A surface that mixes positive charge with exposed nonpolar side chains poses two problems at once: a binder must cover the greasy parts while leaving the charges paired or in water. Such a site lies on the bacterial ribonuclease P protein component, where lysines and arginines are interspersed with isoleucine, methionine, proline and phenylalanine.

The target sequence was: MGKLSERLTKKEIDELMREGIKIREKSLTFIYKKKESLKVAFIPVGTKKAVERNRLKRKVREIFLKYQDSFKKIWIAIIIPPFVIKRDNLVISKDFERFLWRLKNEEVDININ

The starting design was a 72-residue helical minibinder: MTREEELEELFKKYIEKGGDKVKKEIERLGLTDVEDKFDVLVELLPDEIFDEFILDSIRIYLKHADEDEEDQ

All structures and outcomes described here were computed, with binding judged from modelled interfaces and never measured.

At the outset, the binder's fourth helix lay across target Ile13, Met17, Ile43 and Ile79, and its acidic residues paired with target Arg24, Arg53 and Lys57. The third helix covered target Pro81, Pro82 and Phe83, and the first reached target Gly46 and Lys48. Each swap was made on the working design, the best one up to that point, and compared with it.

As a result of Gln72Met, at the binder's C-terminus, predicted affinity was neither gained nor lost. The glutamine had only grazed target Arg7, and the methionine found no lasting partner, so the added nonpolar surface apparently went unused. The starting sequence remained the working design.

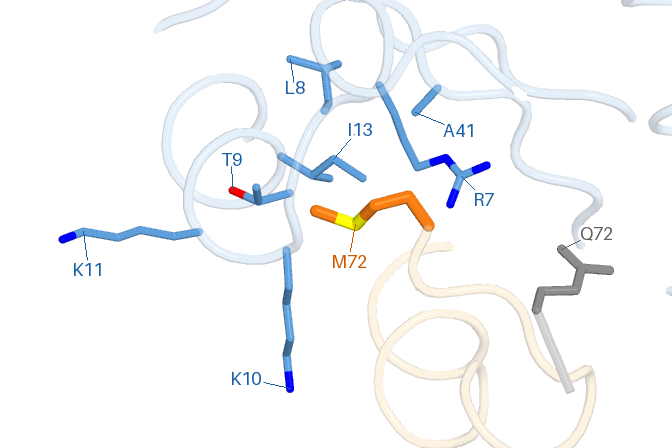
Gln72Met, with the old binder laid onto the new pose, the old side chain in gray, the new one in orange, and target residues including Arg7, Lys10 and Ile13 in blue. These views use one predicted model apiece and draw its polar contacts as dashes; only those that persist from model to model count as bonds in the text.

Ile58Lys, in the fourth helix, was expected to weaken binding greatly and was set aside. The isoleucine had nestled against target Met17, Ile43 and Ile79. The lysine lay against target Ile13 and Met17 instead and formed a salt bridge with target Asp14, while binder Leu55 and Arg59 lost their respective contacts with target Lys22 and Met17. A new ion pair seemed poor compensation for abandoning a hydrophobic cluster.

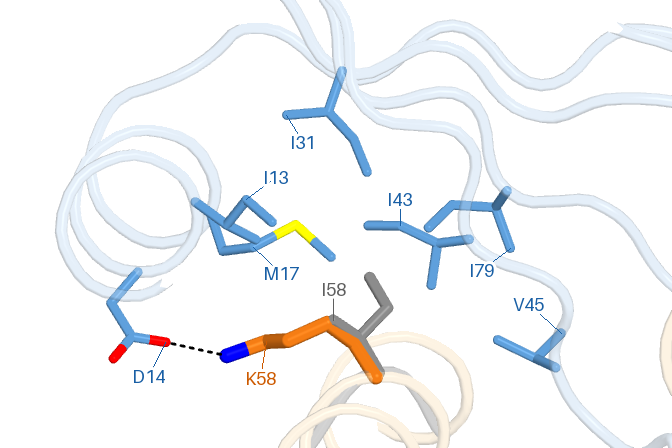
Ile58Lys with target Ile13, Asp14, Met17, Ile43 and Ile79.

The Ile54Val variant, altered one turn earlier in that helix, was a worse predicted binder than the working design and was not kept. Both side chains touched target Ile79, and binder Phe38 even gained a contact with target Phe83, so the contacts did not explain the loss. Valine, one carbon smaller, may have filled the space less snugly.

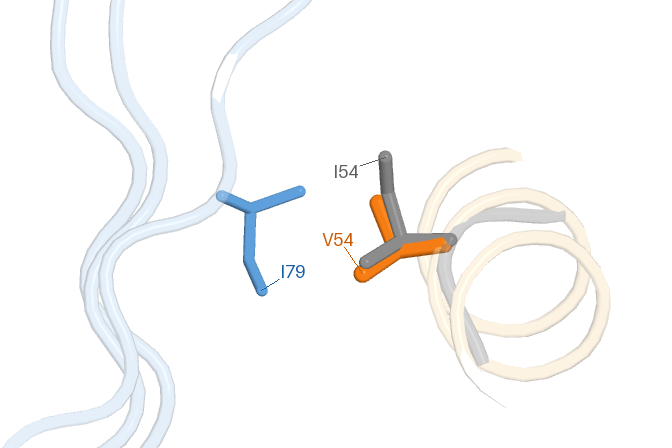
Ile54Val beside target Ile79.

For Ile54Tyr, the binding outlook was likely neutral. The ring preserved the contact with target Ile79 and extended to target Thr29 and Val45, while binder Asp71 gained a salt bridge with target Arg58. Taken with the valine design, this suggested that the position needed at least the bulk of isoleucine but gained little from more. Isoleucine stayed.

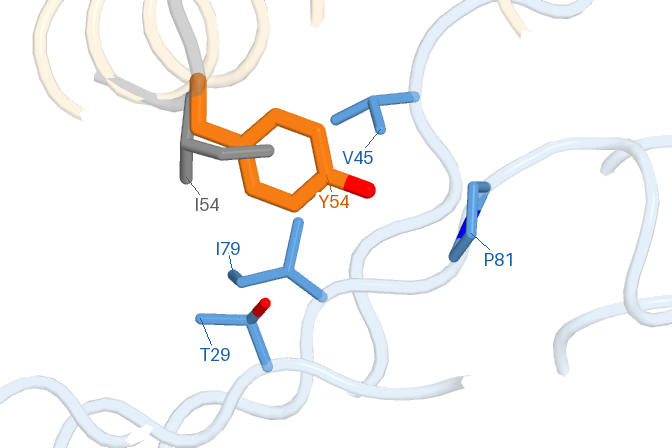
Ile54Tyr with target Thr29, Val45, Ile79 and Pro81.

The model suggested that Tyr61Ile, further along the fourth helix, severely hindered recognition of the target. The tyrosine had rested on target Ile43 and Pro44, which the isoleucine scarcely reached. Elsewhere, binder Leu7 left target Gly46, binder Val42 lost its backbone hydrogen bond to target Arg24, and binder Asp68 lost its salt bridge with target Arg53. Such scattered losses implied that the long, flat ring helped seat the whole binder, and it was retained.

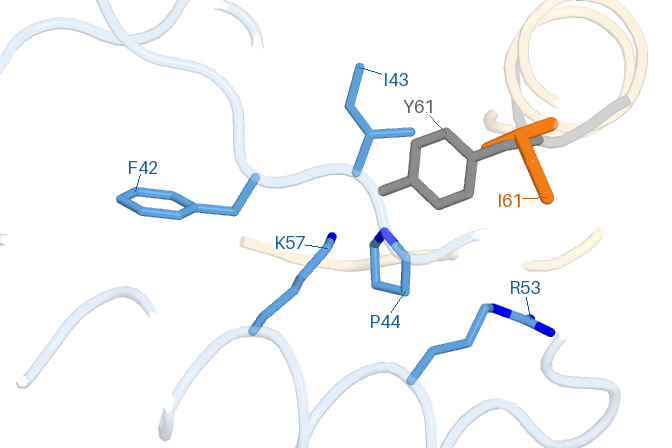
Tyr61Ile with target Phe42, Ile43, Pro44, Arg53 and Lys57.

The computed verdict on Arg59Leu, in the same helix, was a loss, and the swap was dropped. Arginine and leucine both lay against target Met17, leaving no obvious cause in the contacts. Perhaps arginine's flexible stem fitted the methionine better than a branched side chain did, while its charged tip stayed in water.

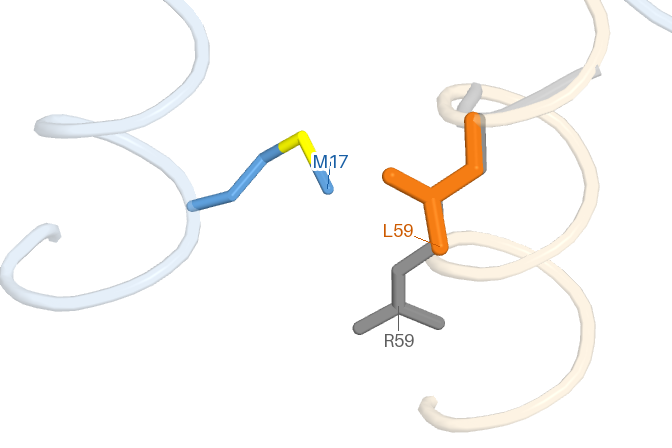
Arg59Leu beside target Met17.

With Asp68Asn, near the end of the fourth helix, predicted affinity neither rose nor fell. A salt bridge to target Arg53 became a hydrogen bond to the same residue, suggesting that a neutral polar partner served about as well as a charged one. The working design kept its aspartate.

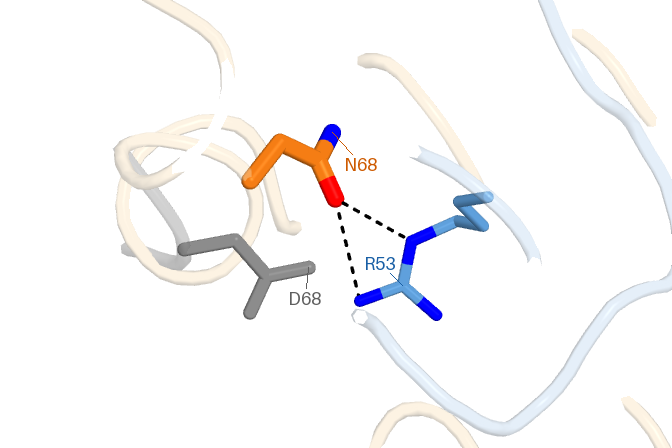
Asp68Asn beside target Arg53.

Asp39Tyr, in the third helix, was expected to strengthen binding, and this variant became the working design. Both residues contacted target Phe83, but an aromatic ring probably suited that neighbor better than a carboxylate, which is costly to strip of water. Three other contacts appeared and may have contributed: binder Val34 met target Pro82, binder Phe38 met target Phe83, and binder Glu70 formed a hydrogen bond with target Asn54.

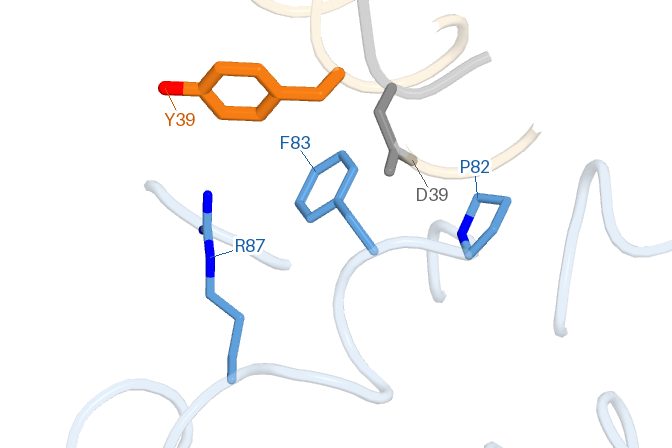
Asp39Tyr with target Pro82, Phe83 and Arg87.

The Glu35Trp variant, changed one turn earlier, was modelled as a poorer binder than the working design and was discarded. The glutamate had touched target Pro82 and Phe83 while sitting near the like charge of target Glu52. Tryptophan removed that repulsion and lay against target Pro82 and Ile85, but it gave up target Phe83, and binder Val34 lost target Pro82. The bulky indole may have disturbed the local fit by more than the relief of charge could repay.

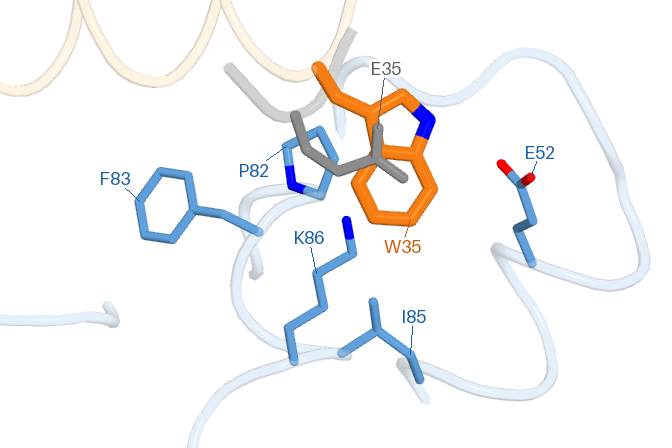
Glu35Trp with target Glu52, Pro82, Phe83 and Ile85.

For Asp51Lys, early in the fourth helix, the predicted outlook was neutral. The aspartate had brushed target Lys22, whereas the lysine settled against it. Binder Leu45 gained a backbone hydrogen bond to target Arg24 and binder Phe50 reached target Thr29, but binder Val34 lost target Pro82, and binder Glu35 and Phe38 lost target Phe83. These shifts may have cancelled, and the swap was not carried forward.

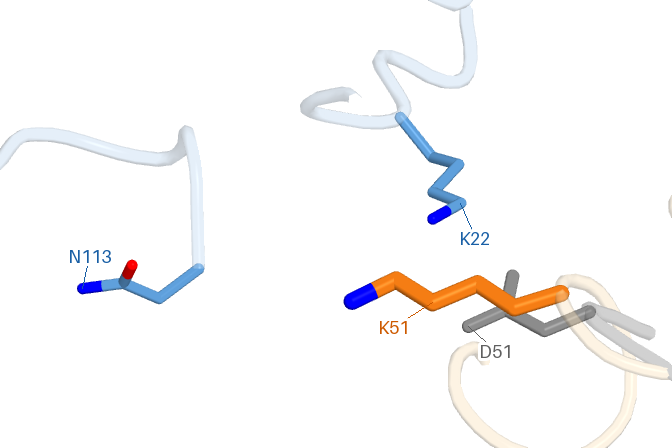
Asp51Lys with target Lys22 and Asn113.

The model suggested that Glu70Gly, at the far end of that helix, did not affect recognition. The glutamate had leaned on target Asn54 and hydrogen-bonded to it, while glycine held no persistent contact. That peripheral bond therefore seemed to be worth little. The working design was unchanged.

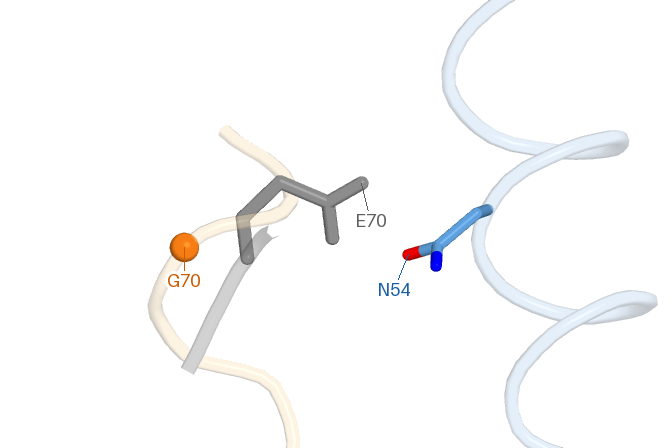
Glu70Gly near target Asn54.

Leu62Ile, also in the fourth helix, drew a neutral computed verdict and was not adopted. Isoleucine kept leucine's contact with target Ile13 and added target Lys10, while the hydrogen bond from binder Glu70 to target Asn54 lapsed. Either isomer appeared to supply enough nonpolar surface.

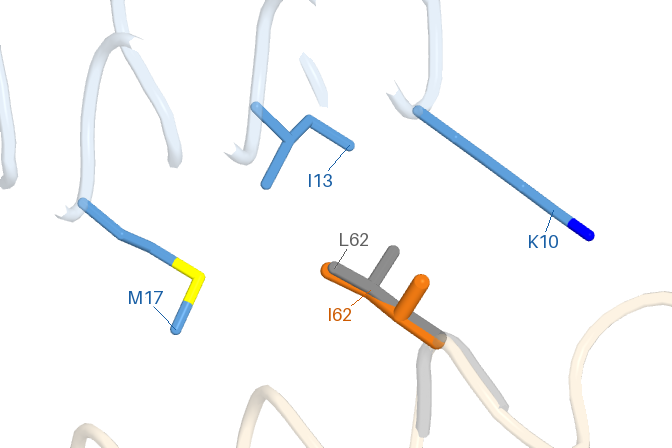
Leu62Ile with target Lys10, Ile13 and Met17.

As a result of Phe11Val, in the first helix, predicted affinity was gained, and the swap joined Asp39Tyr in the working design. The phenylalanine had only skimmed target Gly46 and the valine made no regular contact with the target, so the benefit was probably indirect. Target Lys48 exchanged a salt bridge with binder Glu8 for bridges with binder Glu4 and Asp33. Binder Glu35 met target Thr47 and was no longer close to target Glu52, although binder Val34 lost target Pro82. The smaller side chain may have let the helices settle more favorably around the target loop bearing Lys48.

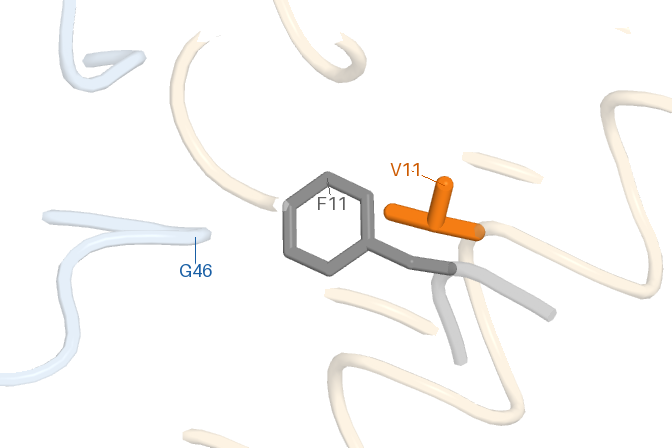
Phe11Val near target Gly46.

Pro46Asp, in the loop between the third and fourth helices, was expected to leave binding unchanged. Neither residue made more than glancing contact with target Arg24, and the new carboxylate formed no salt bridge with it. Merely placing an opposite charge nearby seemed insufficient, and the proline stayed.

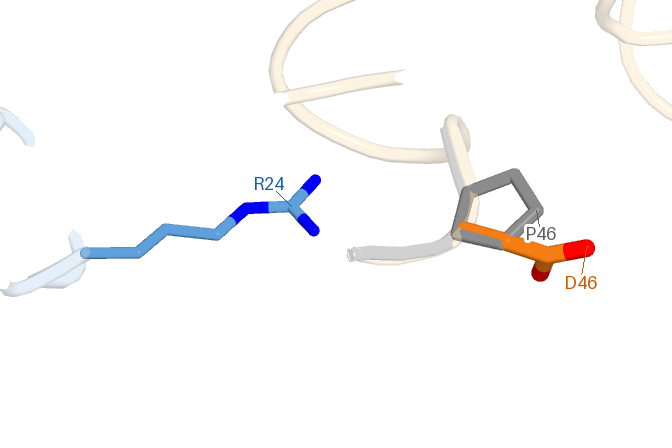
Pro46Asp near target Arg24.

The Val42Ile variant, altered in the third helix, was predicted to bind about as well as the working design and did not replace it. The backbone hydrogen bond to target Arg24 and the contact with target Phe83 both survived, and the larger side chain also reached target Pro81. Valine apparently already provided what mattered here.

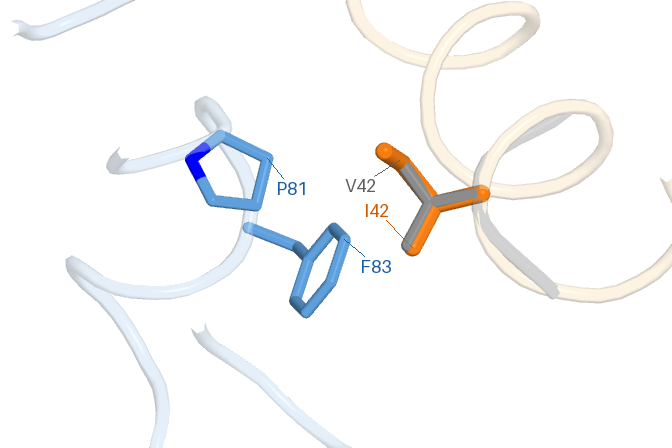
Val42Ile with target Pro81 and Phe83.

For Asp51Arg, the modelled binding outlook was neutral. In this working design the aspartate lay against target Lys22; the arginine hardly met that residue, and binder Leu55 lost contact with it too. As with lysine, reversing the charge made little difference, which argued against an important ion pair at this position. The swap was left out.

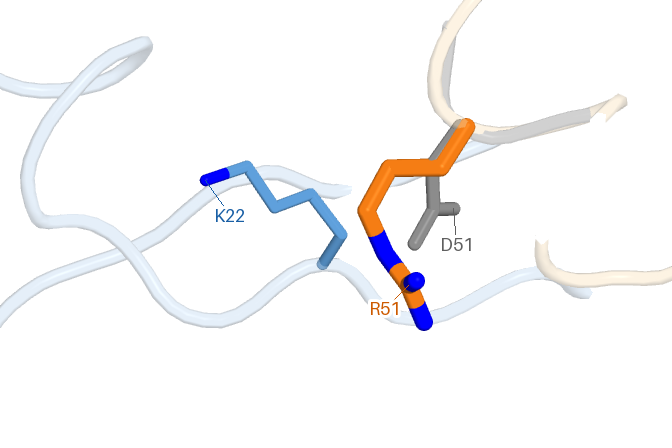
Asp51Arg near target Lys22.

The best design overall was Phe11Val + Asp39Tyr, which had a confidently modelled interface and was predicted to bind far better than the start. Its sequence was: MTREEELEELVKKYIEKGGDKVKKEIERLGLTDVEDKFYVLVELLPDEIFDEFILDSIRIYLKHADEDEEDQ

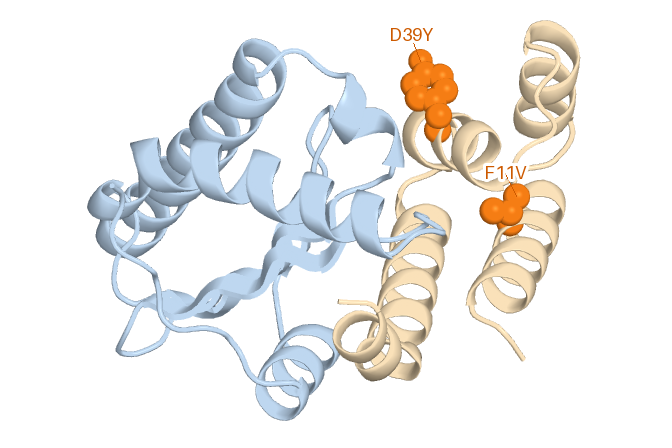
The whole final complex, with the target in pale blue, the binder in pale orange, and the side chains of Phe11Val + Asp39Tyr as orange spheres.

Against this target, the predictions favored a binder anchored by its fourth helix, with a nonpolar side chain at binder position 58 against target Met17, Ile43 and Ile79, and an aromatic one at position 61 over target Ile43 and Pro44. In support, they favored isoleucine or tyrosine at binder position 54, arginine over leucine at 59, and either leucine or isoleucine at 62. Beyond that helix, they preferred tyrosine to aspartate at binder position 39, facing target Phe83, and valine to phenylalanine at 11. Acidic binder residues paired with target Arg24, Lys48, Arg53 and Arg87 in the best model, although the swaps tried at binder positions 46, 51, 68 and 70 suggested that individual charges there mattered little. The predictions weighed most heavily against placing a charge at binder position 58 or losing the ring at 61, and also against shrinking 54 or putting tryptophan at 35.